# A nanobody against a bacterial nucleotidyltransferase

Our target is a bacterial nucleotidyltransferase: MSSRSWKFRIEDIIEALDRIFHYVKDLNYDGWMKDQKTIDAVIRNLEIIGEAAANVPREIQNLYVDIPWYQMKGMRNILIHEYFGVDNDVLWNTIQKDLPVLKEKLQAVEL

Our starting nanobody, numbered sequentially along the chain, is: EVQLVESGGGLVQPGGSLRLSCAASGFTFSNYSMGWFRQAPGQEREFVAWILPDGGSTYYSDSAKGRFTISRDNAKNTVYLQMNSLKPEDTGVYFCAKGGFLFADPRNIDSWGQGTQVTVSS

The predicted pose of the binder on its target:
């Protein structure tokens, strides 16, 4: 496979993470819960993350086993299929607890 | 207030089976990933199994694969761990965990249960 193709997918994930961090950088929990426009934009970028992760070849995923590839794909599937949406508390928890660690692990990948 | 109450632990012979349950309250159960960790004396909590909110996306440690099955019943706010072919090295306190979508890492777990003891010995 092309070494450049999967590296673009990693870059896509990092860019989506950076957009999410930018969108929420001045929000606290109460501000987040009231800001449906930002919530919608974050959801879109979480979906991008899951789709990009799904397009990383299994061979590469097996080299970086501490990156949660399967969970990113599962996250996208849940976000797409929830008719009434995912609870905004869960999204905030994901942004605060999961996404910074995800970025750290992705930045350790040699591109 | 989030509460996670584990049950089903006990003493079992090698090769035996146990089924752990974790009753959850104080949050919208169907929106969170759930999982199991275990802790042997003098050790850090280690990942055992994780299940995403959809109930079909599961993830296991190498030591659990093929022997343990995690499941959830979103109508009963309960997560289960079926443990088969138990070995002495499975001995420890098993903790129910609630977290976000992505990581089964103790640093990322936002709520823990009190634990249930599993002892595998002859």
């Amino acid at each position: 496979m092309s070494s450049r193709s999967w590296k673009f997918r990693i870059e896509d994930i990092i860019e989506a993470l950076d957009r999410i961090f930018h969108y929420v950088k001045d929000l606290n929990y109460d501000g987040w819960m009231k800001d449906q426009k930002t919530i919608d934009a974050v959801i879109r970028n979480l979906e991008i993350i899951g789709e990009a992760a799904a397009n990383v070849p299994r061979e590469i995923q097996n080299l970086y086993v501490d990156i949660p590839w399967y969970q990113m794909k599962g996250m996208r599937n849940i976000l797409i299929h929830e008719y009434f949406g995912v609870d905004n508390d869960v999204l905030w928890n994901t942004i605060q607890k999961d996404l910074p660690v995800l970025k750290e692990k992705l930045q350790a990948v040699e591109l | 207030e989030v509460q996670l109450v584990e049950s089903g632990g006990g003493l079992v012979q090698p090769g035996g089976s146990l089924r752990l349950s974790c009753a959850a309250s104080g949050f919208t159960f169907s929106n969170y990933s759930m999982g199991w960790f275990r802790q042997a004396p003098g050790q850090e909590r280690e990942f055992v199994a994780w299940i995403l909110p959809d109930g079909g996306s599961t993830y296991y440690s190498d030591s659990a694969k093929g022997r343990f099955t995690i499941s959830r019943d979103n109508a009963k706010n309960t997560v289960y761990l079926q443990m088969n072919s138990l070995k002495p090295e499975d001995t420890g306190v098993y903790f129910c965990a609630k977290g976000g979508f992505l990581f089964a890492d103790p640093r990322n777990i936002d709520s823990w249960g009190q634990g249930t003891q599993v002892t595998v010995s002859s």

Every structure and binding outcome here is a computer prediction, not a measurement.

## CDR3 and the target helices

Trial 1 changes the binder's D to E at position 54, in CDR2, and G to P at position 100, in CDR3. Predicted affinity is lower. D54 originally rests against target I78, and G100's backbone hydrogen-bonds to target N93, but the variant cannot be placed reliably. Proline may distort that backbone, although we cannot separate the two substitutions.

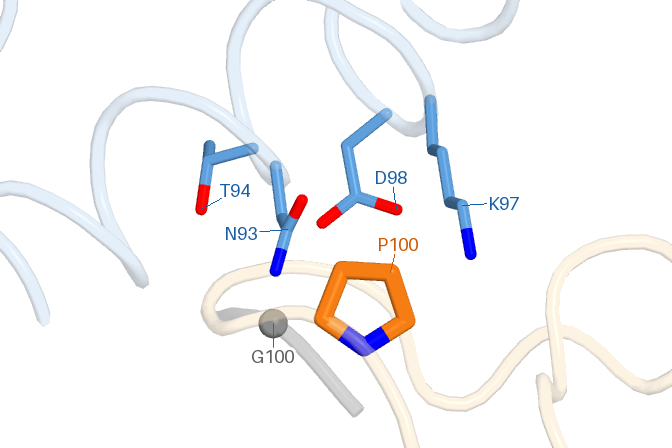
G to P at position 100 near target N93 and T94, with the old residue gray, the new one orange and target residues blue. Throughout, dashed lines are the polar contacts of just the one model drawn; the text follows the consensus of the predictions, so the two can differ.

Trial 2 puts L to I at binder position 102, and predicted affinity is far lower. This leucine nestles among target Q71, M72, M75 and D98, its backbone hydrogen-bonded to D98. With isoleucine, no dependable binding arrangement emerges. Both are hydrophobic and equal in size, so shape probably matters.

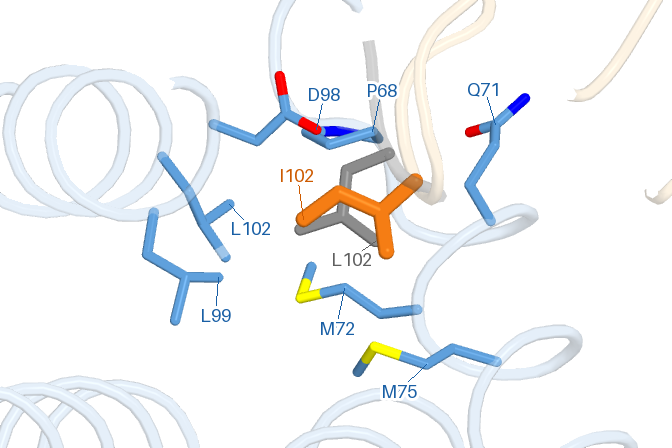
L to I at position 102, with target Q71, M72, M75 and D98.

Trial 3 combines L to W at position 102 with F to N at position 103. Again, predicted affinity is far lower. Besides enlarging the leucine, we remove a ring lying against target P68, D98, V101, L102 and K105. Tryptophan may be too bulky, but the variant's placement is uncertain, and either substitution could be responsible.

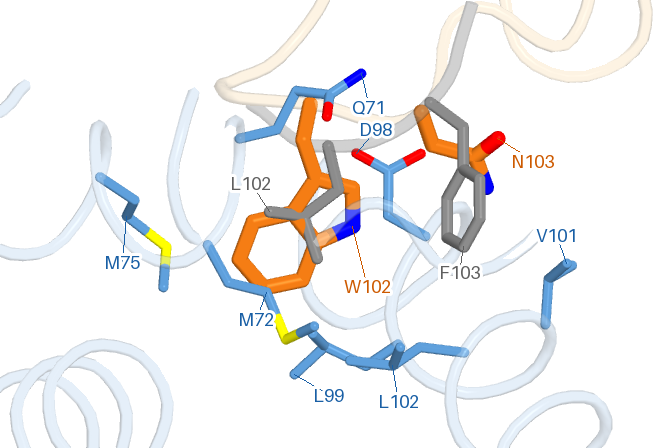
L to W at position 102 and F to N at position 103, with target M75, D98 and V101.

Trial 4 makes F to L at position 101 and N to S at position 108. Predicted affinity is far higher, and both substitutions enter the parent sequence, our best design so far. F101 touches target M75, I78, V86 and V90; leucine keeps M75 and V90 and adds a backbone hydrogen bond to target T94. Where N108 only grazes the target, serine hydrogen-bonds to its D98. Smaller side chains may let the loop settle closer, though neither substitution can take sole credit.

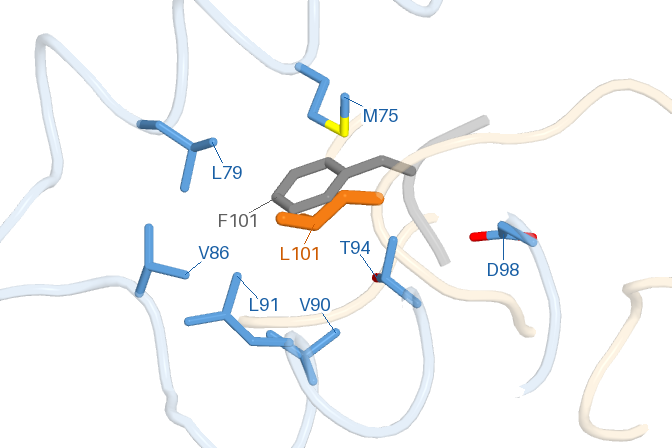
F to L at position 101, with target M75, V90 and T94.

## Around target D98, V101 and K105

In trial 5, S to E at position 108 gives far lower predicted affinity. Glutamate lies against target V101, and the hydrogen bond to target D98 disappears. You might suspect repulsion between the two acids.

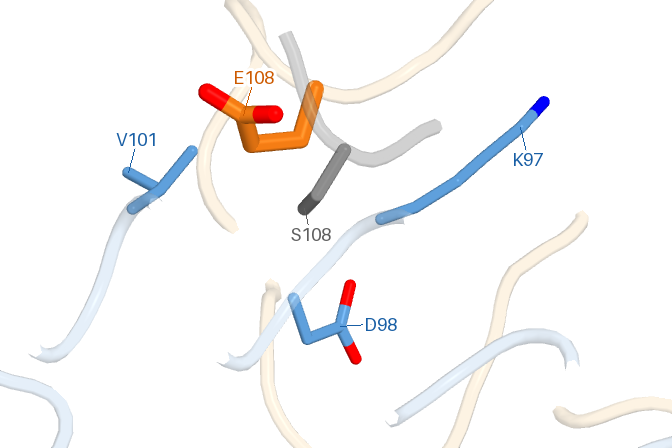
S to E at position 108, with target K97, D98 and V101.

Trial 6 tries S to F at position 108, and predicted affinity is also far lower. The uncharged ring likewise trades target D98 for V101, so charge cannot be the whole story. Both replacements also cost binder D105 and R107 contacts with the target, suggesting that bulk here displaces the loop.

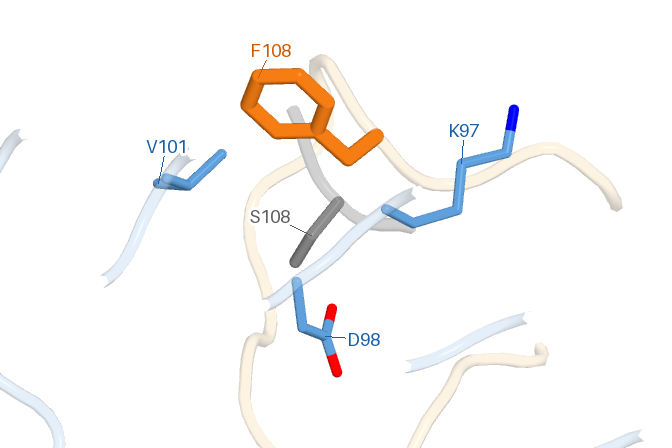
S to F at position 108, with target K97, D98 and V101.

With L to G at position 102, trial 7 comes out far lower in predicted affinity. The parent's leucine now also reaches target P68 and L102, whereas the glycine variant has no trustworthy placement. Removing the side chain presumably empties a hydrophobic pocket and loosens the loop.

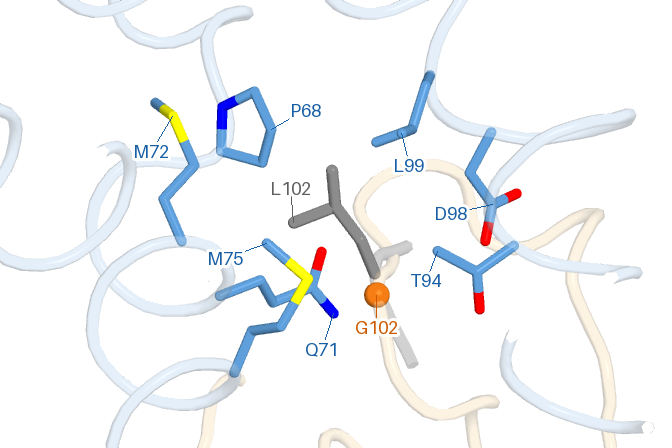
L to G at position 102, with target P68, M72 and M75.

Trial 8 reverses a charge, R to D at position 107, and predicted affinity is lower. Arginine leans on target V101 and forms a salt bridge with target E104, despite the target's positive K105 nearby. Aspartate merely brushes V101, and is probably too short for the job as well as repelled by E104.

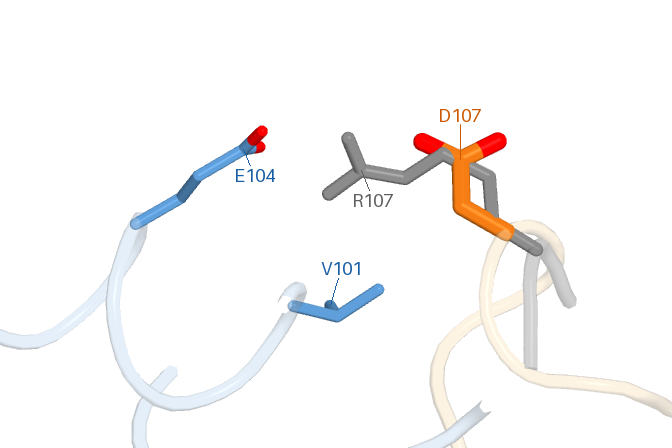
R to D at position 107, with target V101 and E104.

Trial 9 pairs N to V at position 31, in CDR1, with D to G at position 105. The result is far lower predicted affinity. In the parent sequence, N31 touches target D87, while D105 meets target V101 and forms a salt bridge with target K105. Losing that charge pair is a plausible cause, but the substitutions come together and the new binding arrangement is unreliable.

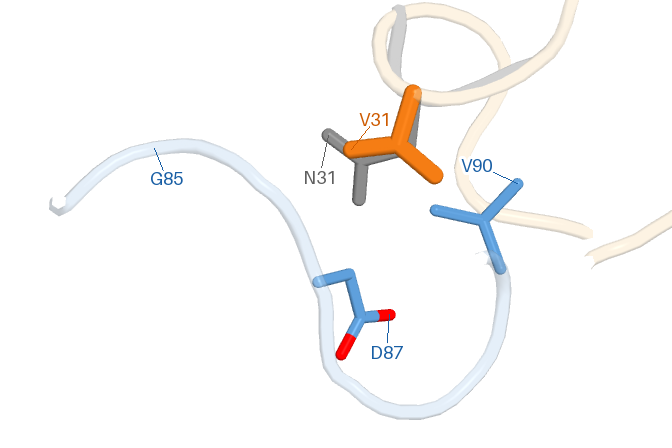
N to V at position 31 near target D87 and V90, with the variant laid onto the earlier design's pose.

Trial 10 makes F to S at position 103. Predicted affinity is higher, so serine joins the parent sequence. Although well engaged in the starting design, the ring by now only skims target P68. Serine hydrogen-bonds to target D98, apparently a better use of the position.

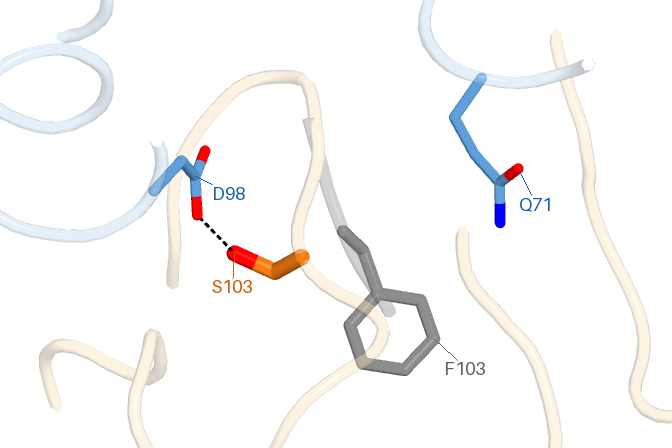
F to S at position 103, with target Q71 and D98.

## CDR1 and the edges of CDR3

Trial 11, Y to Q at position 32, lowers predicted affinity. Tyrosine lies across target D89, V90 and N93, while glutamine hardly reaches D89 and V90. Binder G100 also loses its backbone hydrogen bond to target N93, so the ring may help steady neighboring CDR3.

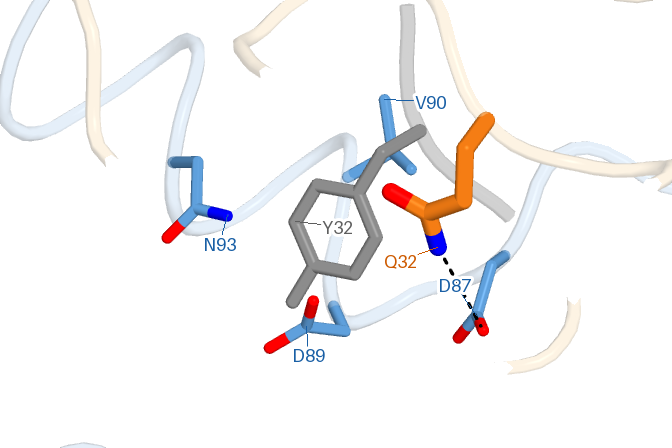
Y to Q at position 32, with target D89, V90 and N93.

For trial 12 we have S to K at position 103, and predicted affinity is lower. Lysine rests against target Q71 and gives up serine's hydrogen bond to target D98. An opposite charge might seem ideal near an aspartate, but the short hydroxyl appears to fit the geometry better.

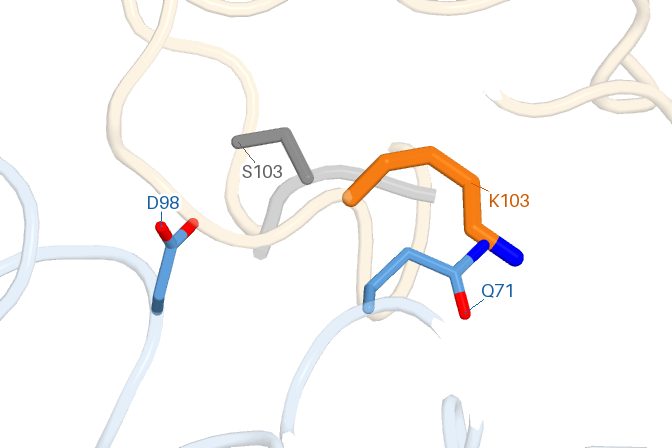
S to K at position 103, with target Q71 and D98.

Trial 13 introduces I to D at position 109, leaving predicted affinity far lower. Isoleucine only grazes target K97, and aspartate makes no lasting target contact, so direct contacts explain little. Elsewhere, binder N31, Y32 and D54 lose contacts while framework residues F47 and D62 gain them. Perhaps isoleucine supports the loop's own shape.

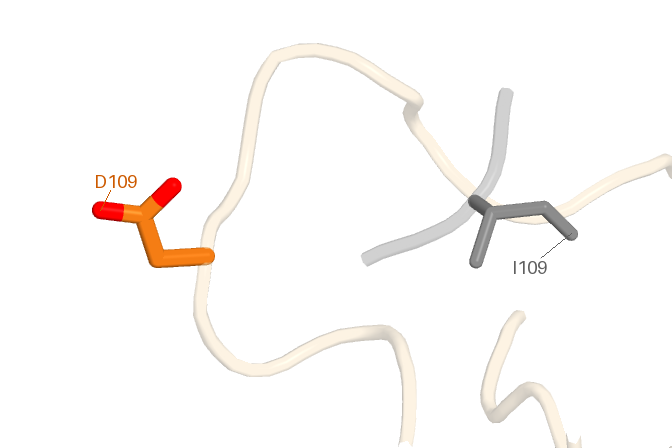
I to D at position 109, with the old binder laid onto the new pose and no target residue close enough to draw.

Trial 14 brings A to M at position 104. Predicted affinity is higher, and we carry methionine forward. Alanine scarcely reaches target Q71, whereas methionine settles against target loop residues D66 and P68. Its long, flexible side chain probably covers surface that alanine leaves exposed, including the nonpolar proline ring.

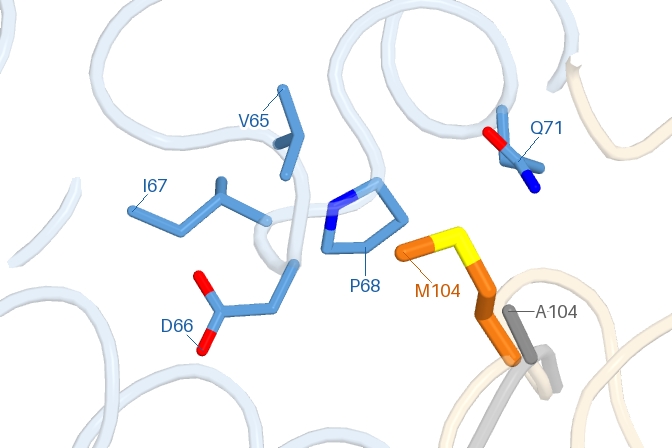
A to M at position 104, with target D66, P68 and Q71.

In trial 15, I to Y at position 109 makes predicted affinity far lower. The faint contact with target K97 goes, and tyrosine finds no stable partner on the target. Meanwhile, binder M104 trades target D66 for Q71. With both a small acid and a large ring disfavored, an indirect, structural role for isoleucine looks more likely.

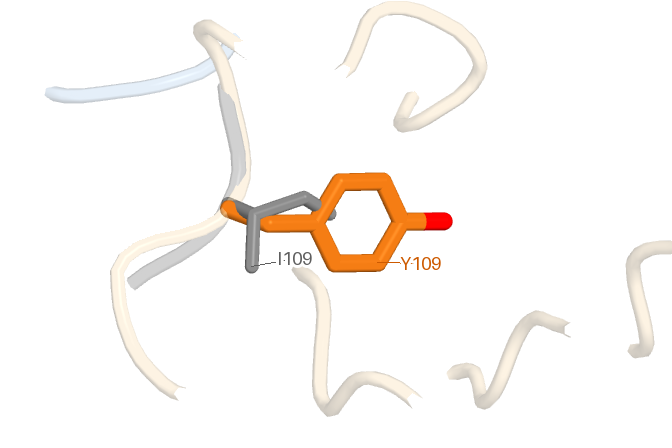
I to Y at position 109, with no target residue close enough to draw.

Trial 16 combines N to V at position 31 with R to D at position 107. Predicted affinity is far lower. The binder shifts, taking position 31 from target D87 to G74 and I78, while position 107 loses target V101 and the salt bridge to target E104. Aspartate was already unfavorable alone; valine may add to the cost, but it is never tested by itself.

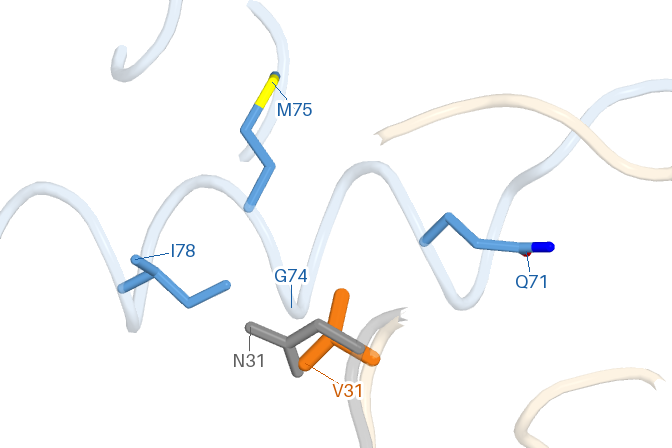
N to V at position 31 near target G74 and I78, with the old binder laid onto the new pose.

Trial 17 makes Y to D at position 32, and we get far lower predicted affinity. Tyrosine's contacts with target D89 and N93 give way to a salt bridge with target K105, with the binder docked differently. Losing the ring, perhaps compounded by repulsion from D89, seems to outweigh the new charge pair.

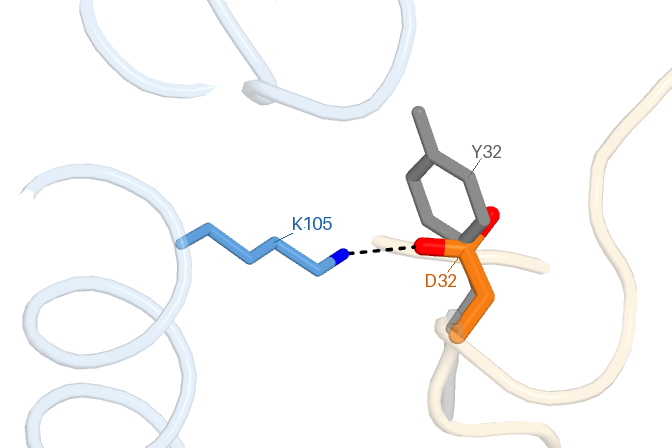
Y to D at position 32 near target K105, with the old binder laid onto the new pose.

## The whole interface

The best design of the series comes from trial 14: EVQLVESGGGLVQPGGSLRLSCAASGFTFSNYSMGWFRQAPGQEREFVAWILPDGGSTYYSDSAKGRFTISRDNAKNTVYLQMNSLKPEDTGVYFCAKGGLLSMDPRSIDSWGQGTQVTVSS

It carries F to L at position 101, F to S at position 103, A to M at position 104 and N to S at position 108. Its predicted affinity is far higher than the starting design's, and its interface is modelled with confidence.

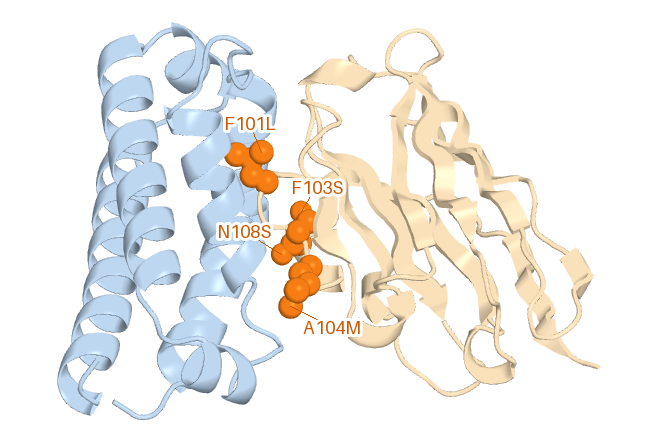
The final complex, with the target pale blue, the binder pale orange and side chains that differ from the start as orange spheres.

So what does this target want? At the center, the predictions favor leucines at binder positions 101 and 102, meeting the hydrophobic surface around target M75, while the backbone from G100 to L102 hydrogen-bonds to target N93, T94 and D98. They favor small hydrogen-bonding serines at 103 and 108, which in this design engage target D98 and the backbone of target K97, respectively.

Around that center, they favor binder M104 reaching target D66 and P68, an aromatic Y32 against target D89 and N93, and complementary charges: binder D105 with target K105, and binder R107 with target E104.

The predictions argue against reshaping binder L102, putting large side chains at 103 or 108, reversing the charge at 107, or removing the ring at 32. They also favor keeping binder I109, even though it hardly meets the target.